Student: The target is the chloroplast ferredoxin-thioredoxin reductase catalytic chain: MKALQASTSYSFFSKSSSATLQRRTHRPQCVILSKVEPSDKSVEIMRKFSEQYARKSGTYFCVDKGVTSVVIKGLAEHKDSLGAPLCPCRYYDDKAAEATQGFWNCPCVPMRERKECHCMLFLTPENDFAGKDQTIGLDEIREVTANM

The starting antibody Fv, numbered sequentially along each chain, is: VH: EVQLQQSGPELVQPGASVKISCKTSGYDSILMTYHWVKQSHGKSLEWIGGIFLLRGLTSYKQSFKDKATLTVDKSSSTAYMELNSLTSEDSAVYYCATNHLAYWGQGTLVTVSA VL: DILLTQSPAILSVSPGERVSFSCRASQSIGKNVHWFQQRINGSPRLLIEYASRSLSGIPSRFSGSGSGTDFTLTINSVESEDIADYYCQQSSSQPPTFGSGTKLEIK

This is the structural model for those sequences.
Amino acid sequence: MKALQASTSYSFFSKSSSATLQRRTHRPQCVILSKVEPSDKSVEIMRKFSEQYARKSGTYFCVDKGVTSVVIKGLAEHKDSLGAPLCPCRYYDDKAAEATQGFWNCPCVPMRERKECHCMLFLTPENDFAGKDQTIGLDEIREVTANM
Amino acid sequence: EVQLQQSGPELVQPGASVKISCKTSGYDSILMTYHWVKQSHGKSLEWIGGIFLLRGLTSYKQSFKDKATLTVDKSSSTAYMELNSLTSEDSAVYYCATNHLAYWGQGTLVTVSA
Amino acid sequence: DILLTQSPAILSVSPGERVSFSCRASQSIGKNVHWFQQRINGSPRLLIEYASRSLSGIPSRFSGSGSGTDFTLTINSVESEDIADYYCQQSSSQPPTFGSGTKLEIK
């Protein structure tokens, strides 16, 4: 098995419109668009959830904790904006409808059924990108994503 | 609204290299994954490999590991595929696609001729 | 590699007819099959993921079914805009693979 999990490249099938993530930085309007930052509370909730679920499912975070950190913040932002931890690694035409349906709410149906995580948040041990960690600190998330 | 714009057609000599670009607009996520797919004339689709925009993590189909090199430019939301040592068997339309293969570029025709 | 066999290679139907596309996997892949439409001179378009989940914006006349090794894409009332090639694709095992395709023609 190469650098790609069996599931990741194909599991991101969606026609949904873009997230409410930061404004378009390449549009030089008079208003500077800012990133939408998740609340500290939601980041901590998703951080703890991710640690607990990695242990429960026997999966590991990515060797590159930058990936782990960005995904946890994406889940937290969706929790804040949608009321559910909709997978941040898919494009959705209608995020609110998807969050209500729940198929892609983390841990998504593919992850619960087959350990298939499109975000590389939860990786099986045989995955080339799987690290050895099932823990990640809040300060680590903040530090790694500070310059992103 | 999501669009992937690929670079234009390439006519190249055997043994040369070509670099195809794929620029994304209308979807602003650093968690984007690009995939590259080959379609030879009259044949089905064949996955080449994929690359994760945020960290440049790559995966390749084994048969393309020595043929294709995938890179990304995060600042421009642009993915690249370089094909080396071209032969007539590399003549095809090459597509890029985003996460989960939901959005595809228009394709880039590569023709390798003497 | 997992082989996906699509049959028949060509389906020729009249407008309004129901049509079904067959995809058979060389081994069990659960529901890890996805369906694409490719119109002439066009790029592939994802219609159905995970055997039966329709994407937002896909006409309701398209549906998918199956599990294991046998999968079906159905158009319950064919329209002229449905003239295209249809491919199945599996995501169960690396490398991901596509079927050989079925061409839909309208008489």

How does it sit?

Tutor: Every structure and effect on binding here is a computational prediction, not a measurement. Heavy-chain loops cover target V67, V70, P88 through Y91, M120 and F129. The light chain meets target F103, W104, R114 and E116.

Student: Heavy-chain L57 rests against target M120 and F129. Is binding stronger or weaker with L57R?

Tutor: Far weaker, by prediction. No reliable pose emerges, but a charge probably suits this greasy patch poorly.

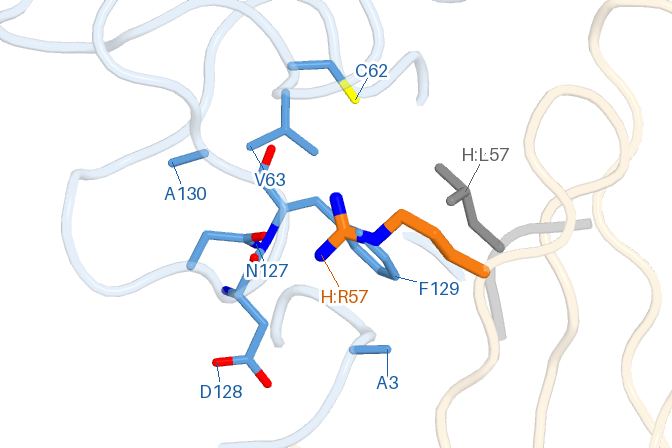
Heavy-chain L57R is overlaid on the earlier pose near target V63 and F129, with the old side chain gray, the new orange and target residues blue. Each close-up shows one of several predicted models, with close polar atoms joined by dashes; some don't hold up in repeat predictions, and the text doesn't count them.

Student: Heavy-chain T58 grazes target F129. Would T58A strengthen binding?

Tutor: Yes, predicted binding improves, making this the current lead. Alanine also just grazes F129, and the pose shifts, taking heavy-chain L57 off target M120. These contacts don't explain the gain.

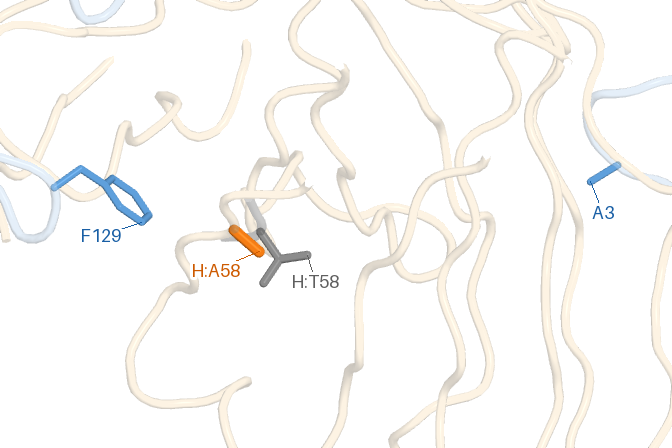
Heavy-chain T58A is shown with target A3 and F129.

Student: Light-chain G30 has no steady target contact. Is G30D worse than the current lead?

Tutor: No, it is predicted to be equivalent, so glycine stays. Aspartate finds no partner either, which may be why.

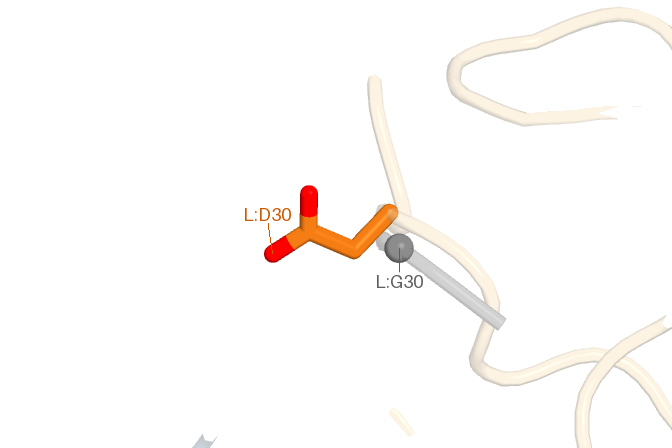
Light-chain G30D is shown with no target residue nearby.

Student: Light-chain N32 touches target R114 and hydrogen-bonds to E116. How does N32T alter recognition?

Tutor: Modelled recognition is essentially unchanged, and the mutation is dropped. Threonine keeps R114 but loses the E116 bond, perhaps offset by heavy-chain L57 regaining target M120.

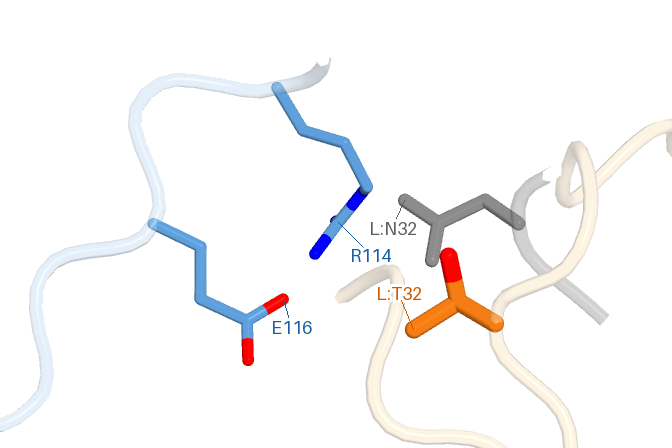
Light-chain N32T is shown with target R114 and E116.

Student: How would light-chain N32S, at that same position, change the interaction alongside heavy-chain D28M, where aspartate has no steady contact?

Tutor: The pair is predicted to strengthen it and joins the current lead. Serine keeps the bond to target E116, while methionine finds no partner. Light-chain S91 and S92 gain hydrogen bonds to target E116 and R114 respectively. The smaller serine may let them approach, but neither mutation is tested alone.

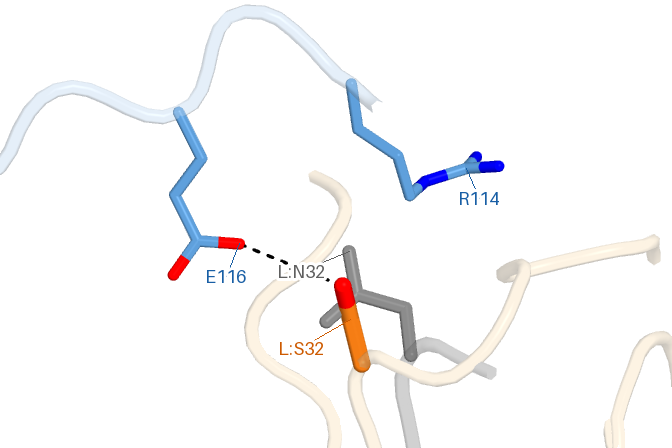
Light-chain N32S is shown with target R114 and E116.

Student: Heavy-chain S29 brushes target P88, heavy-chain L31 covers target V70, V71, P88 and C89, and heavy-chain N99 bonds to target Y91's backbone. Light-chain I29's backbone bonds to target R114. Does heavy-chain S29N/L31F/N99I with light-chain I29A bind more strongly?

Tutor: No, predicted binding is far weaker. Asparagine bonds to P88's backbone and phenylalanine keeps leucine's partners, but isoleucine and alanine lose the bonds to Y91 and R114. Those losses plausibly contribute.

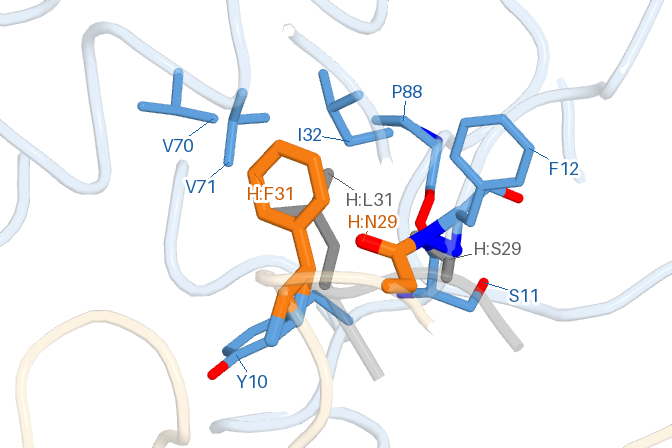
Heavy-chain S29N/L31F is shown with target V70, V71 and P88.

Student: Heavy-chain F52 contacts target V67 and M120, and heavy-chain Y103 contacts target Y91. Light-chain I29 and S91 bond to target R114 and E116. Stronger or weaker with heavy-chain F52P/Y103Q and light-chain I29V/S91R?

Tutor: Much weaker in the predictions, with no dependable pose. Proline may distort its loop, or arginine may crowd target R114, but blame cannot be assigned.

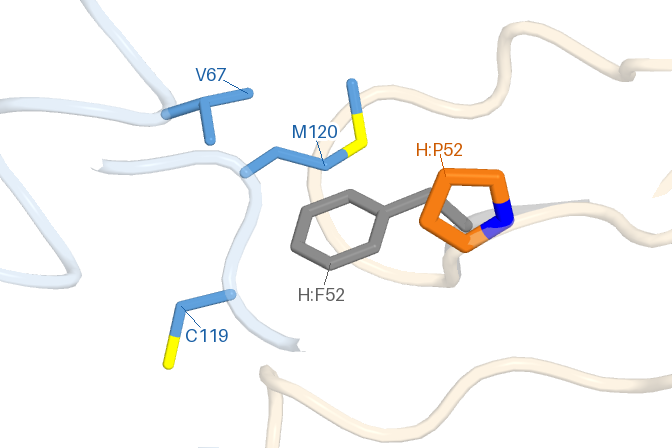
Heavy-chain F52P is overlaid on the earlier pose near target V67, C119 and M120.

Student: Would heavy-chain Y103R alone, replacing that ring against target Y91, strengthen binding?

Tutor: No, it is expected to weaken sharply. Arginine keeps Y91 and forms a salt bridge with target D93, yet heavy-chain N99 and light-chain S91 lose their hydrogen bonds. The shifted pose may cost more than the bridge repays.

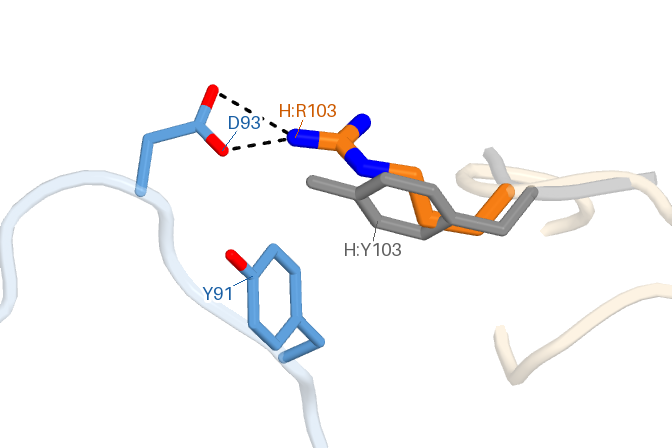
Heavy-chain Y103R is shown with target Y91 and D93.

Student: Heavy-chain S29 and A58 skim target P88 and F129. Heavy-chain M32 meets target Y91, and heavy-chain F52 meets target V67 and M120. Is S29G/M32Y/F52G/A58V worse than the current lead?

Tutor: Yes, computed binding is far worse. Neither glycine holds a contact, while tyrosine and valine make only glancing ones. Lost hydrophobic packing is a likely cause.

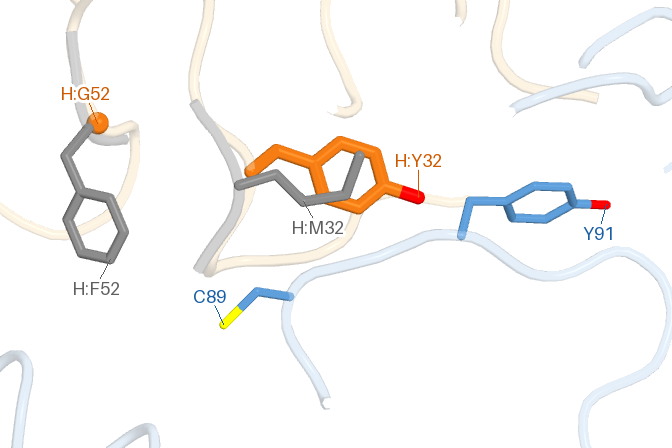
Heavy-chain M32Y/F52G is shown near target C89 and Y91, with the old binder overlaid on the new pose.

Student: Light-chain R53 forms a salt bridge with target E98 and touches F103. How does light-chain R53H alter recognition together with heavy-chain S29T, beside target P88?

Tutor: Predicted recognition worsens greatly. Histidine keeps F103 and bonds to target Q101, while threonine reaches target C89. Losing the salt bridge may matter, as may losing light-chain S91's bond to target E116.

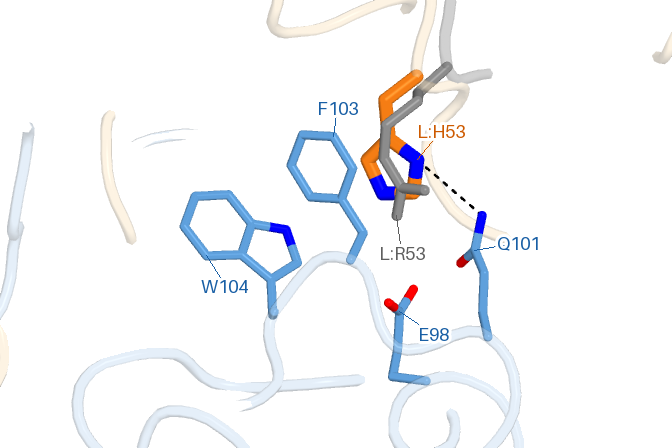
Light-chain R53H is shown with target E98, Q101, F103 and W104.

Student: Light-chain Y50 nestles against target F103, W104 and P110, hydrogen-bonding to E116 and H118. How would Y50I change the interaction?

Tutor: It is predicted to weaken it severely. Isoleucine only brushes target F103, P110 and R114. This site apparently needs tyrosine's broad ring and hydroxyl, and isoleucine has neither.

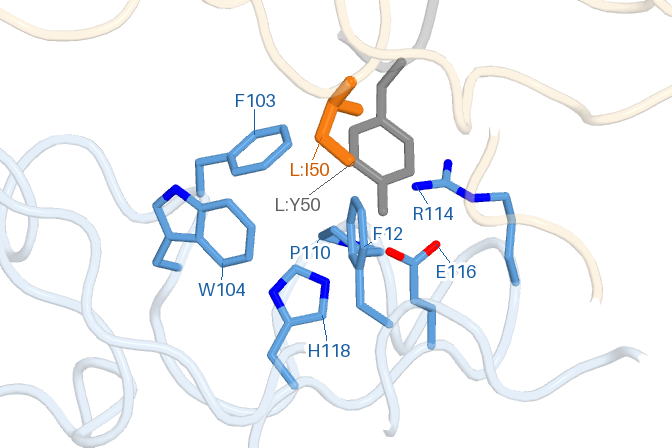
Light-chain Y50I is shown with target F103, W104, P110, E116 and H118.

Student: Heavy-chain L54 lies against target V67 and V70. Heavy-chain S29 and N99 still meet target P88 and Y91, and light-chain Y50 has the contacts just described. Does heavy-chain S29A/L54F/N99F with light-chain Y50A bind more strongly?

Tutor: No, modelled binding is much weaker. Heavy-chain F54 adds target G66 and M148, but heavy-chain F99 loses the backbone bond and both alanines scarcely reach the target. Given the previous candidate, removing tyrosine probably contributes.

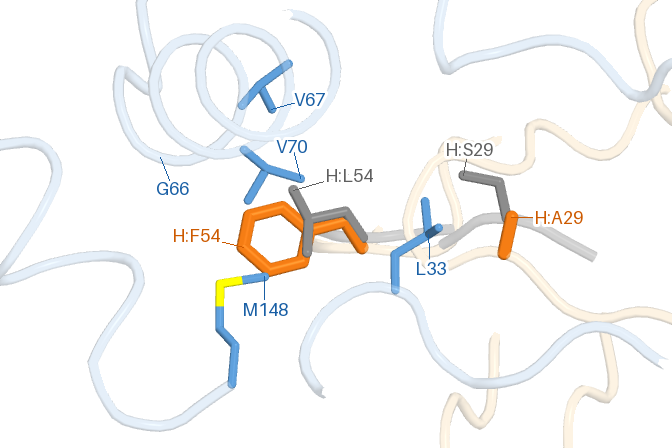
Heavy-chain S29A/L54F is shown near target L33, V67, V70 and M148, with the old binder overlaid on the new pose.

Student: Heavy-chain H100 bonds to target H118, and heavy-chain T33 has no steady partner. Heavy-chain S29 grazes target P88, while heavy-chain F52 covers target V67 and M120. Stronger or weaker with S29N/T33R/F52L/H100F?

Tutor: Stronger, by prediction, so this becomes the current lead. Asparagine bonds to P88's backbone, and leucine settles against target M120 and F129, which arginine brushes. Phenylalanine contacts target R90, W104 and H118. Broader packing may help, though no single mutation can take credit.

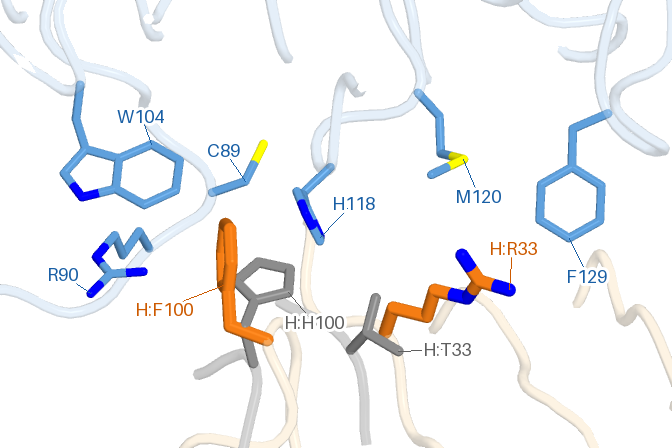
Heavy-chain T33R/H100F is shown with target R90, W104, H118, M120 and F129.

Student: Heavy-chain F100 has those partners, and heavy-chain L31 still covers target V70, V71, P88 and C89. Light-chain I29 bonds to target R114, which light-chain G30 skims. Is heavy-chain L31F/F100L with light-chain I29W/G30Y worse?

Tutor: Yes, predicted binding is far worse. Both heavy-chain replacements keep their partners and tyrosine only skims R114, but light-chain positions 28 and 29 lose their backbone bonds to it. The added bulk may displace that loop.

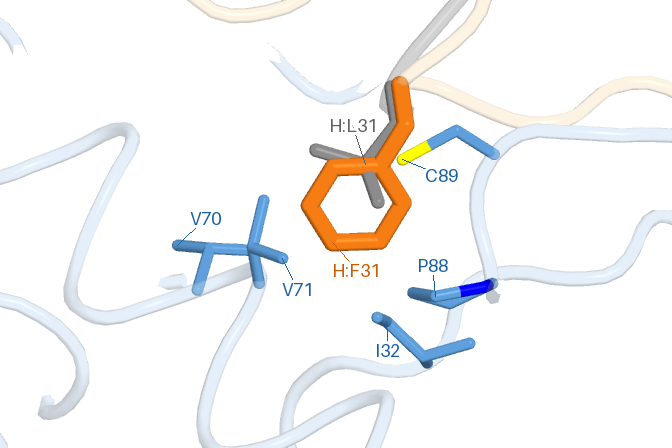
Heavy-chain L31F is shown near target V70, V71, P88 and C89, with the old binder overlaid on the new pose.

Student: Heavy-chain L57 now touches target V63 and F129, and heavy-chain F100 touches target R90, W104 and H118. Is L57M/F100D worse than the current lead?

Tutor: No, computed binding is comparable, so the current lead stands. Methionine contacts target C62, D64, M120 and F129. Aspartate forms a salt bridge with R90 and a hydrogen bond with H118, perhaps compensating for the lost ring.

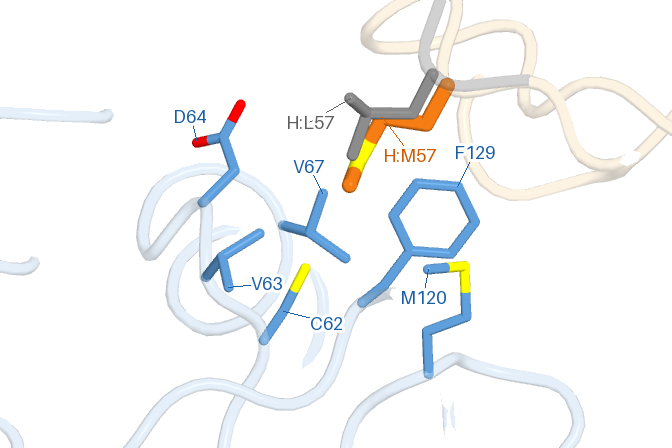
Heavy-chain L57M is shown with target C62, V63, D64, M120 and F129.

Student: Which candidate is best overall?

Tutor: The one carrying heavy-chain D28M/S29N/T33R/F52L/T58A/H100F and light-chain N32S, predicted to bind far better than the start: VH: EVQLQQSGPELVQPGASVKISCKTSGYMNILMRYHWVKQSHGKSLEWIGGILLLRGLASYKQSFKDKATLTVDKSSSTAYMELNSLTSEDSAVYYCATNFLAYWGQGTLVTVSA VL: DILLTQSPAILSVSPGERVSFSCRASQSIGKSVHWFQQRINGSPRLLIEYASRSLSGIPSRFSGSGSGTDFTLTINSVESEDIADYYCQQSSSQPPTFGSGTKLEIK

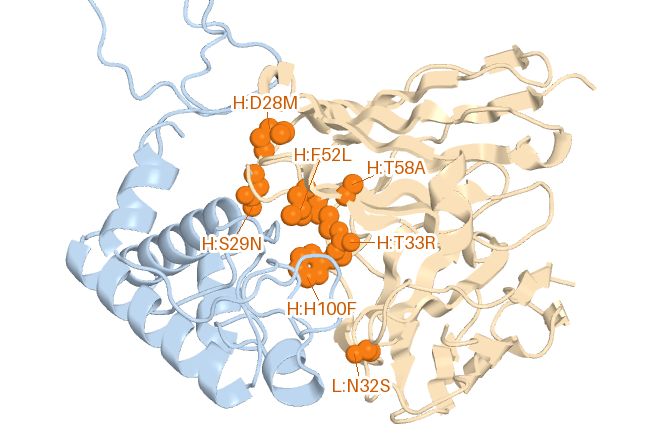
The final complex shows the target in pale blue and the binder in pale orange, with changed side chains as orange spheres.

Student: What does this target want from a binder?

Tutor: The predictions favor tyrosine at light-chain 50, packing against target F103 and W104 while bonding to E116 and H118. They also favor tyrosine at heavy-chain 103 against target Y91, and a hydrophobic side chain at heavy-chain 57 against target F129. Single mutations support all three.

Combined mutations give less certain guidance. They favor leucines at heavy-chain 31, 52 and 54 over the target's hydrophobic surface, asparagines at heavy-chain 29 and 99 for backbone bonds, and arginine at light-chain 53. Small polar serines at light-chain 32, 91 and 92 suit target R114 and E116. Heavy-chain 100 accommodates phenylalanine, or aspartate alongside heavy-chain M57.

The predictions discourage arginine at heavy-chain 57 or 103 and, more tentatively, glycine or proline at heavy-chain 52 and replacing light-chain I29. They also warn against adding one attractive contact at the expense of existing hydrogen bonds.